The binding site on cell division protein ZapA from Nitrospirota poses a problem of mixed chemistry. It is almost entirely helical, with aliphatic side chains lying among amides, histidines and charged groups, so an antibody must cover nonpolar surface while leaving the polar groups with partners or access to water. All structures and effects described here come from computation, not from experiment.

Target sequence: MTKTTYVEIYGQRYAIRGEADEDYIRRLASFVDGQMRHLAEGLNTTTPSKLAVLTAVNLAHQLFEAEKKRTEGEEVVERRMITLMESIEEQVPTSLFR

Starting antibody Fv: VH: EVQLVESGGGLVQPGGSLRLSCAASGFTVSSYGIHWVRQAPGKGLEWVGWILTFIGDTDYADSVKGRFTISADTSKNTAYLQMNSLRAEDTAVYYCARLAYKENYWGQGTLVTVSS VL: DIQMTQSPSSLSASVGDRVTITCRASQDIKKYLAWYQQKPGKAPKLLIYSADKLASGVPSRFSGSGSGTDFTLTISSLQPEDFATYYCQQRGGRPWTFGQGTKVEIK

The two are predicted to dock like this:
Amino acid sequence: MTKTTYVEIYGQRYAIRGEADEDYIRRLASFVDGQMRHLAEGLNTTTPSKLAVLTAVNLAHQLFEAEKKRTEGEEVVERRMITLMESIEEQVPTSLFR
Amino acid sequence: EVQLVESGGGLVQPGGSLRLSCAASGFTVSSYGIHWVRQAPGKGLEWVGWILTFIGDTDYADSVKGRFTISADTSKNTAYLQMNSLRAEDTAVYYCARLAYKENYWGQGTLVTVSS
Amino acid sequence: DIQMTQSPSSLSASVGDRVTITCRASQDIKKYLAWYQQKPGKAPKLLIYSADKLASGVPSRFSGSGSGTDFTLTISSLQPEDFATYYCQQRGGRPWTFGQGTKVEIK
Repeated sequence: MTKTTYVEIYGQRYAIRGEADEDYIRRLASFVDGQMRHLAEGLNTTTPSKLAVLTAVNLAHQLFEAEKKRTEGEEVVERRMITLMESIEEQVPTSLFR
Repeated sequence: EVQLVESGGGLVQPGGSLRLSCAASGFTVSSYGIHWVRQAPGKGLEWVGWILTFIGDTDYADSVKGRFTISADTSKNTAYLQMNSLRAEDTAVYYCARLAYKENYWGQGTLVTVSS
Repeated sequence: DIQMTQSPSSLSASVGDRVTITCRASQDIKKYLAWYQQKPGKAPKLLIYSADKLASGVPSRFSGSGSGTDFTLTISSLQPEDFATYYCQQRGGRPWTFGQGTKVEIK
């Protein structure tokens, strides 16, 4: 029972197939579109594909921070967060941070 | 619920220094551009600068460049405005704000008065 | 820096009037333009983003138009709660400058 939902993200149309509710898929697309446009306002010279990758990494960061808060009583280690930030800095080309 | 709360405003003499704090809740501060905007008494809005910690980007208006520094502490979910070499014309209410695309959130503002 | 010039500096209007405020950019900023409302003693509130898109929770009597260098904020039927100062802000190039503001007074 696969449905296809058509959405627009950052000016491009996409077909998303799956069992998920159409309204939920549209809400996801609207959220991703807003995140991409937020980062685009901060970046004057990036391509759409680089913007999509940066958006995905930024959303992963938000997810990790949300998980950290949920497990604060389970001793989520500040060291893990510091280590992750150091890895991001090493992976991102210097030209992205000018 | 997204909230931003400024603190650290006060009276300071010309040439002095002051650090403002912007405590954020309801979102990850490092993932969004955090802006500082000031408003001198009876005047309009002036963009001071911003930080997007996630991509390591900061920028400043020419009027404050070299004197002001914006930073963030992800562990405290707080952004900072370090103001050095303050001048009388820096007297204003200072707002911090999350000015992402279609959703904007502002703090209540904190007053900085630079006077002899 | 991109300069933003608002017109008029102030205006007076009656409840129910159609009010128009303009904003001109010194350079092409495409649609990277926001409009804010500010009431005395309060922080600014976003009304319009991307030149013509209505922010969440903003009444439909507010609208924006324009592209490039010339932009307009319109209030189709002025209400008593619309007494405020209005600012445009460009987001086309840093520093993200504001217009000087337009004070709207209700007769």

Residues are numbered sequentially along each chain, not by an antibody scheme. At the start, CDR-H1 meets polar target residues including Asn58, His61 and Gln62, while CDR-H2 lies against Gly42, Leu43, Val57 and Asn58. CDR-H3 reaches target Ser30, Arg37 and His38, and CDR-L3 meets target Glu41. Each variant is made from the working design, the best so far, and compared with it.

Heavy Tyr101Glu gives a large predicted loss. The tyrosine, in CDR-H3, rests against target Arg37, and with glutamate in its place the antibody cannot be placed reliably on the target. A carboxylate looks like a natural partner for arginine, but the result suggests that opposite charge does not replace a broad aromatic surface here.

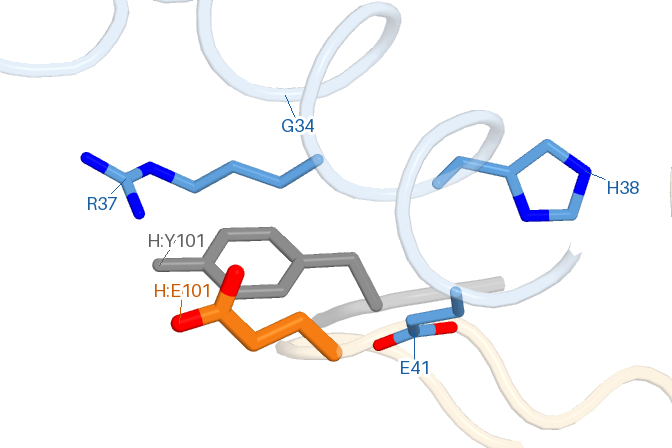
Heavy Tyr101Glu near target Arg37, His38 and Glu41, with the old side chain gray, the new one orange and the target's residues blue. Only one of the repeated predictions is pictured each time, with dashes for its possible hydrogen bonds; the description keeps to bonds found in a majority of the models.

With heavy Leu52Tyr, predicted binding is improved. This CDR-H2 leucine only grazes target His38 and Leu39, whereas tyrosine settles against both, probably because its ring fills space that leucine leaves open. Heavy Phe54 also gains contact with target Leu39, although heavy Ser31 loses its backbone hydrogen bond to target His38 and light Trp96 leaves target Glu41. The variant becomes the working design.

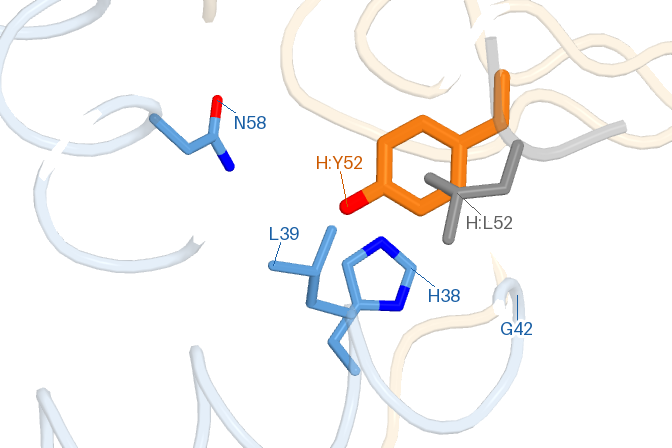
Heavy Leu52Tyr with target His38, Leu39, Gly42 and Asn58.

Heavy Ser31Glu leaves predicted binding essentially unchanged. In CDR-H1, glutamate keeps the backbone hydrogen bond to target Asn58 and the contact with target Gln62, but gives up serine's side-chain bond to Asn58. The pose shifts, adding hydrogen bonds from heavy Thr28 to target Glu65 and from heavy Lys102 to the backbone of target Ser30, and returning light Trp96 to target Glu41. These changes may cancel out, and serine stays.

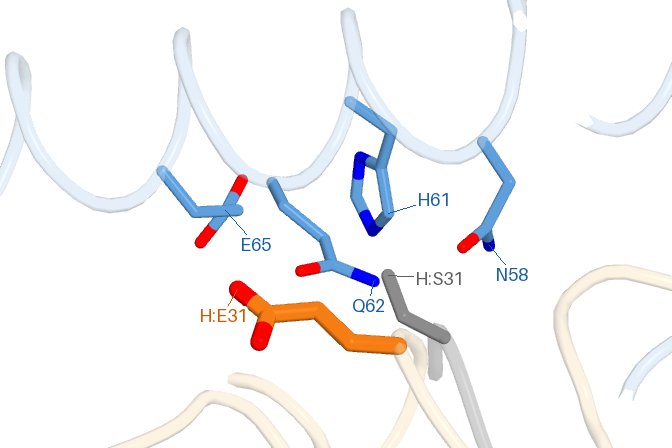
Heavy Ser31Glu with target Asn58, His61, Gln62 and Glu65.

The heavy Phe54Leu variant is a poorer predicted binder. The phenylalanine ring in CDR-H2 spans target Leu39, Leu54, Val57 and Asn58, a mostly nonpolar patch. Leucine reaches only Asn58, and heavy Tyr32 loses touch with target Gln62. Being hydrophobic is apparently not enough without the breadth of the ring.

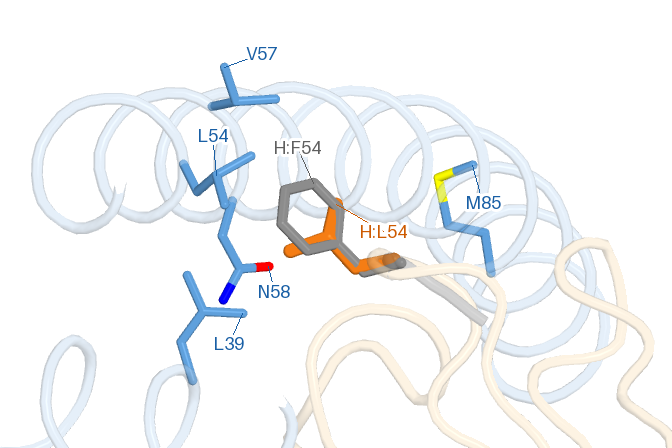
Heavy Phe54Leu with target Leu39, Leu54, Val57 and Asn58.

For heavy Ile55Met, the predicted effect is negative. Isoleucine, also in CDR-H2, touches target Gly42, Leu43 and Phe97. Methionine keeps Leu43 and finds Leu39, but lets go of Gly42 and Phe97. A branched, fairly rigid side chain may fit this end of the helix better than a flexible one, and isoleucine is retained.

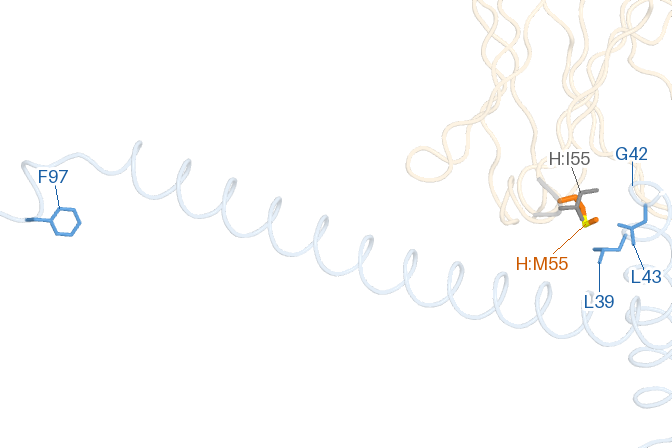
Heavy Ile55Met with target Leu39, Gly42, Leu43 and Phe97.

Heavy Thr28Ile + Ser31Gly brings a predicted gain. Both edits lie in CDR-H1. Threonine touches target His61 and Glu65, whereas isoleucine extends along Gln62, Glu65, Ala66 and Lys69. Long polar side chains have hydrocarbon stems, which can suit an aliphatic neighbor. Glycine drops serine's side-chain bond to target Asn58, but its backbone bonds to both Asn58 and Gln62.

Elsewhere, heavy Thr74 in the framework gains a backbone hydrogen bond with target Lys69, and heavy Lys102 bonds to the backbone of target Ser30. Because the edits arrive together, neither can be credited alone. Both enter the working design.

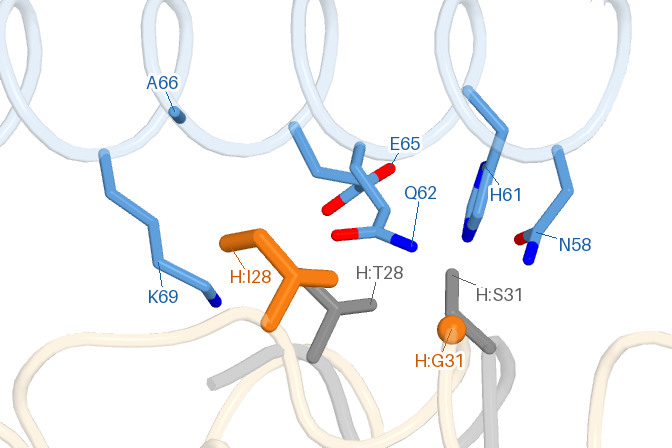
Heavy Thr28Ile + Ser31Gly with target Asn58, Gln62, Glu65, Ala66 and Lys69.

Heavy Ser30Lys sharply reduces predicted binding. This CDR-H1 serine forms a hydrogen bond with target His61, and the lysine variant yields no dependable model of the complex. Lysine can also donate hydrogen bonds, but it may be too long, or its charge unwelcome, where a small hydroxyl fits.

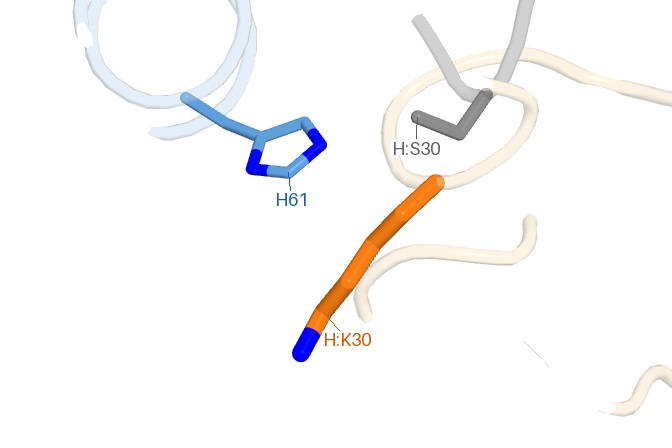
Heavy Ser30Lys with target His61.

The heavy Tyr52Ala variant ranks far worse. It removes the ring that lies against target His38 and Leu39, and its binding geometry is too uncertain to describe. Together with the comparison of leucine and tyrosine, this suggests that the position needs enough bulk to reach the helix.

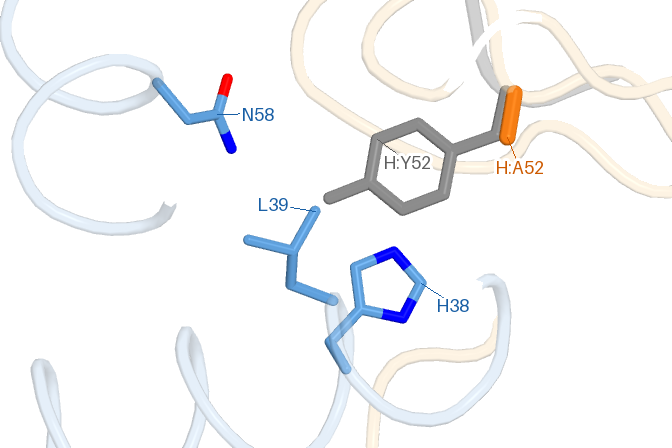
Heavy Tyr52Ala, overlaid on the earlier design's pose, with target His38, Leu39 and Asn58.

Heavy Tyr101Asn produces a predicted loss. Asparagine still touches target Arg37, and heavy Thr74 gains contact with target Glu65, while heavy Lys102 loses its bond to the backbone of target Ser30. Keeping a contact need not preserve its value, since a small amide probably offers the arginine less surface than a ring does. Tyrosine stays.

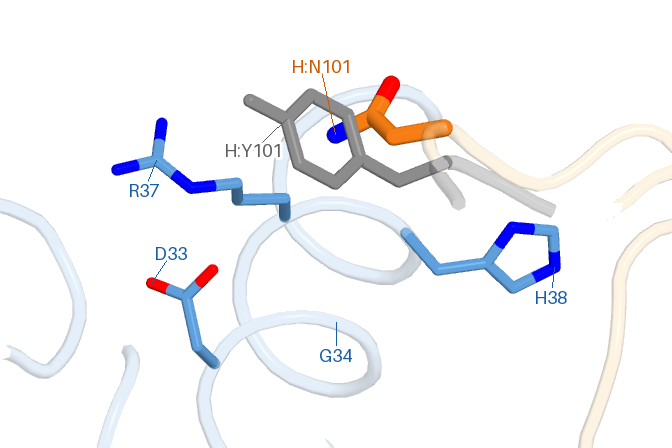
Heavy Tyr101Asn with target Asp33, Gly34, Arg37 and His38.

The predicted effect of heavy Asn104His is positive. Neither residue at this CDR-H3 position makes lasting contact with the target. Heavy Thr74 comes against target Glu65, but heavy Lys102 loses both its salt bridge with target Asp33 and its bond to the backbone of target Ser30. The contacts do not explain the gain, though an indirect effect on the loop is possible. Histidine is carried forward.

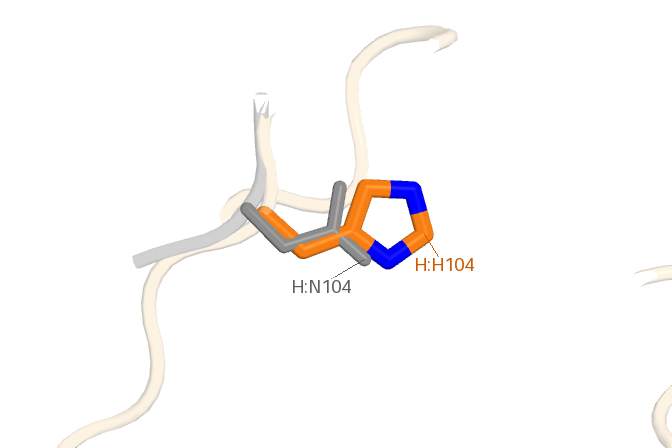
Heavy Asn104His, with no target residue close enough to be drawn.

With heavy Lys102His, predicted binding stays about level. Lysine in CDR-H3 forms a hydrogen bond with target Ser30. Histidine keeps that interaction and also bonds to the same residue's backbone, while heavy Thr74 parts from target Glu65. An added hydrogen bond need not bring a net benefit, because polar groups give up water to form it. The working design keeps lysine.

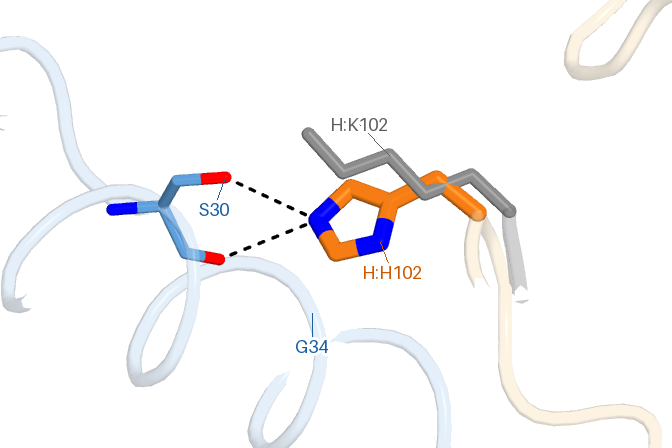
Heavy Lys102His with target Ser30 and Gly34.

Heavy Tyr52Phe has a roughly neutral predicted effect. Phenylalanine covers target His38 and Leu39 just as tyrosine does. Since this edit removes only the hydroxyl, and both leucine and alanine rank below tyrosine, the aromatic ring appears to be the useful part. Tyrosine remains in place.

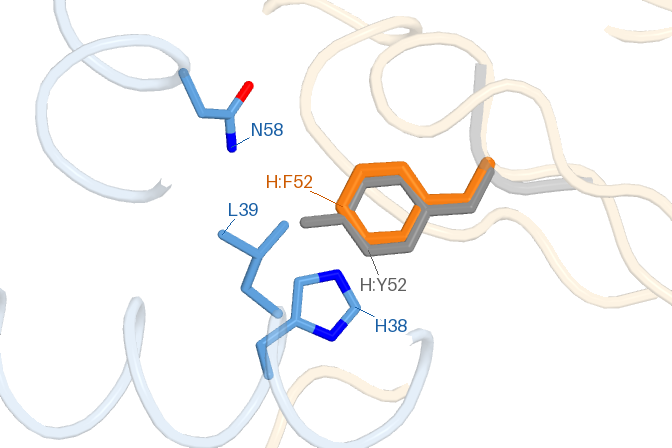
Heavy Tyr52Phe with target His38, Leu39 and Asn58.

Heavy Ala100Tyr makes a poorer predicted binder. Alanine in CDR-H3 touches only target His38, whereas tyrosine also lies against Gly34 and Gln35 and forms a hydrogen bond with the Gln35 backbone. These added contacts do not account for the loss. One possibility is that fitting a large ring so close to the helix strains the loop, a cost that alanine would avoid.

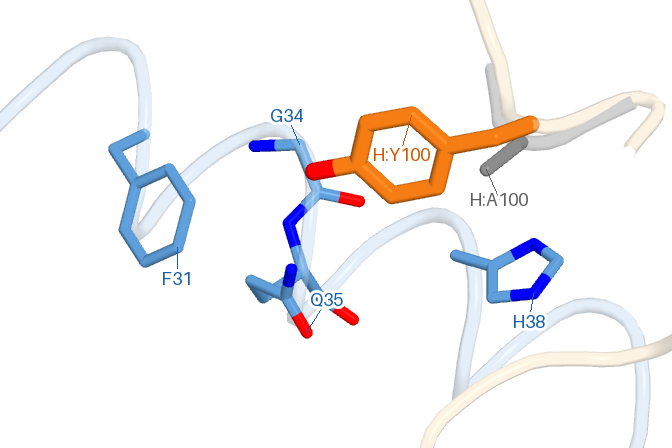
Heavy Ala100Tyr with target Phe31, Gly34, Gln35 and His38.

For heavy Ile28Val + Tyr101Lys, the predicted loss is large. Valine shortens the side chain that runs along target Gln62, Glu65, Ala66 and Lys69, and lysine replaces the ring beside target Arg37 with a like charge. No trustworthy arrangement of the complex emerges, so the new contacts are unknown. The other replacements of heavy Tyr101 make lysine a plausible cause, but its effect cannot be separated from that of valine. Neither edit is kept.

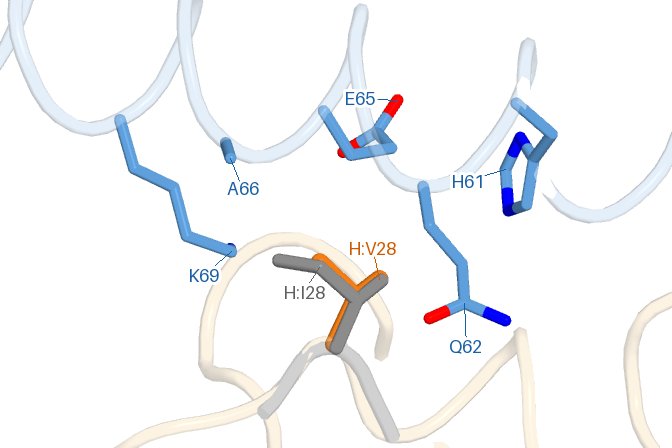
Heavy Ile28Val, overlaid on the earlier design's pose, with target Gln62, Glu65, Ala66 and Lys69.

Heavy Phe54Gly greatly reduces predicted binding. In the working design the ring covers target Leu39, Val57, Asn58 and His61, and without it the antibody's position is uncertain. Glycine offers no side chain and may also loosen the loop. Alongside the milder loss with leucine, this suggests that covering the patch matters.

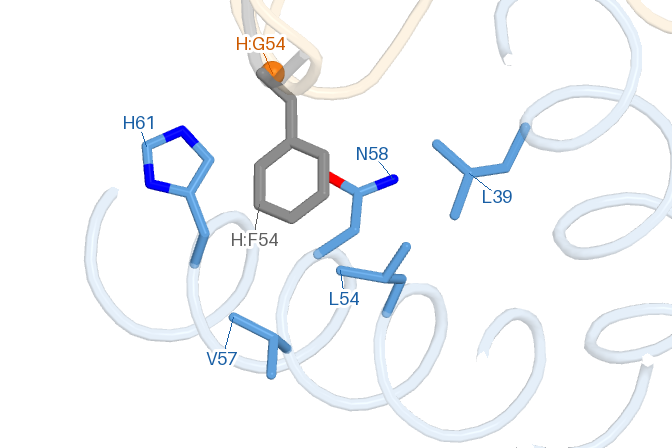
Heavy Phe54Gly, overlaid on the earlier design's pose, with target Leu39, Val57, Asn58 and His61.

The best design overall carries heavy Thr28Ile + Ser31Gly + Leu52Tyr + Asn104His. It is a far better predicted binder than the starting antibody, although its interface is modelled with only moderate confidence.

Final antibody Fv: VH: EVQLVESGGGLVQPGGSLRLSCAASGFIVSGYGIHWVRQAPGKGLEWVGWIYTFIGDTDYADSVKGRFTISADTSKNTAYLQMNSLRAEDTAVYYCARLAYKEHYWGQGTLVTVSS VL: DIQMTQSPSSLSASVGDRVTITCRASQDIKKYLAWYQQKPGKAPKLLIYSADKLASGVPSRFSGSGSGTDFTLTISSLQPEDFATYYCQQRGGRPWTFGQGTKVEIK

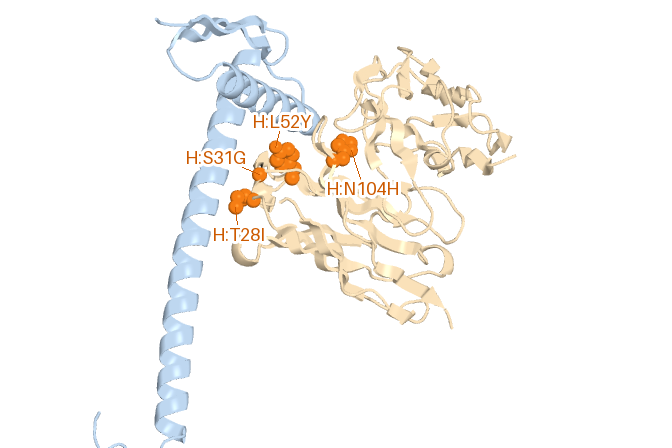
The whole final complex, with the target pale blue, the antibody pale orange and the side chains that differ from the start shown as orange spheres.

Against this target, the predictions favor aromatic rings at the core of the interface. Heavy position 52 takes tyrosine or phenylalanine against target His38 and Leu39, heavy Phe54 covers the patch around target Leu39 and Val57, and heavy Tyr101 lies against target Arg37. Beside the rings, they favor branched isoleucine at heavy 55, small alanine at heavy 100, and serine at heavy 30 to bond with target His61.

In CDR-H1, isoleucine at heavy 28 and glycine at heavy 31 are favored as a pair. Histidine is preferred at heavy 104 for reasons that remain unclear, and heavy 102 accepts lysine or histidine as a partner for target Ser30. The salt bridge from light Arg91 to target Glu41 appears in both the starting and final models, but no edit tests it.

The predictions argue against exchanging the rings for smaller or charged side chains, even when the charge looks complementary. They also disfavor lysine at heavy 30, methionine at heavy 55 and a bulky ring at heavy 100.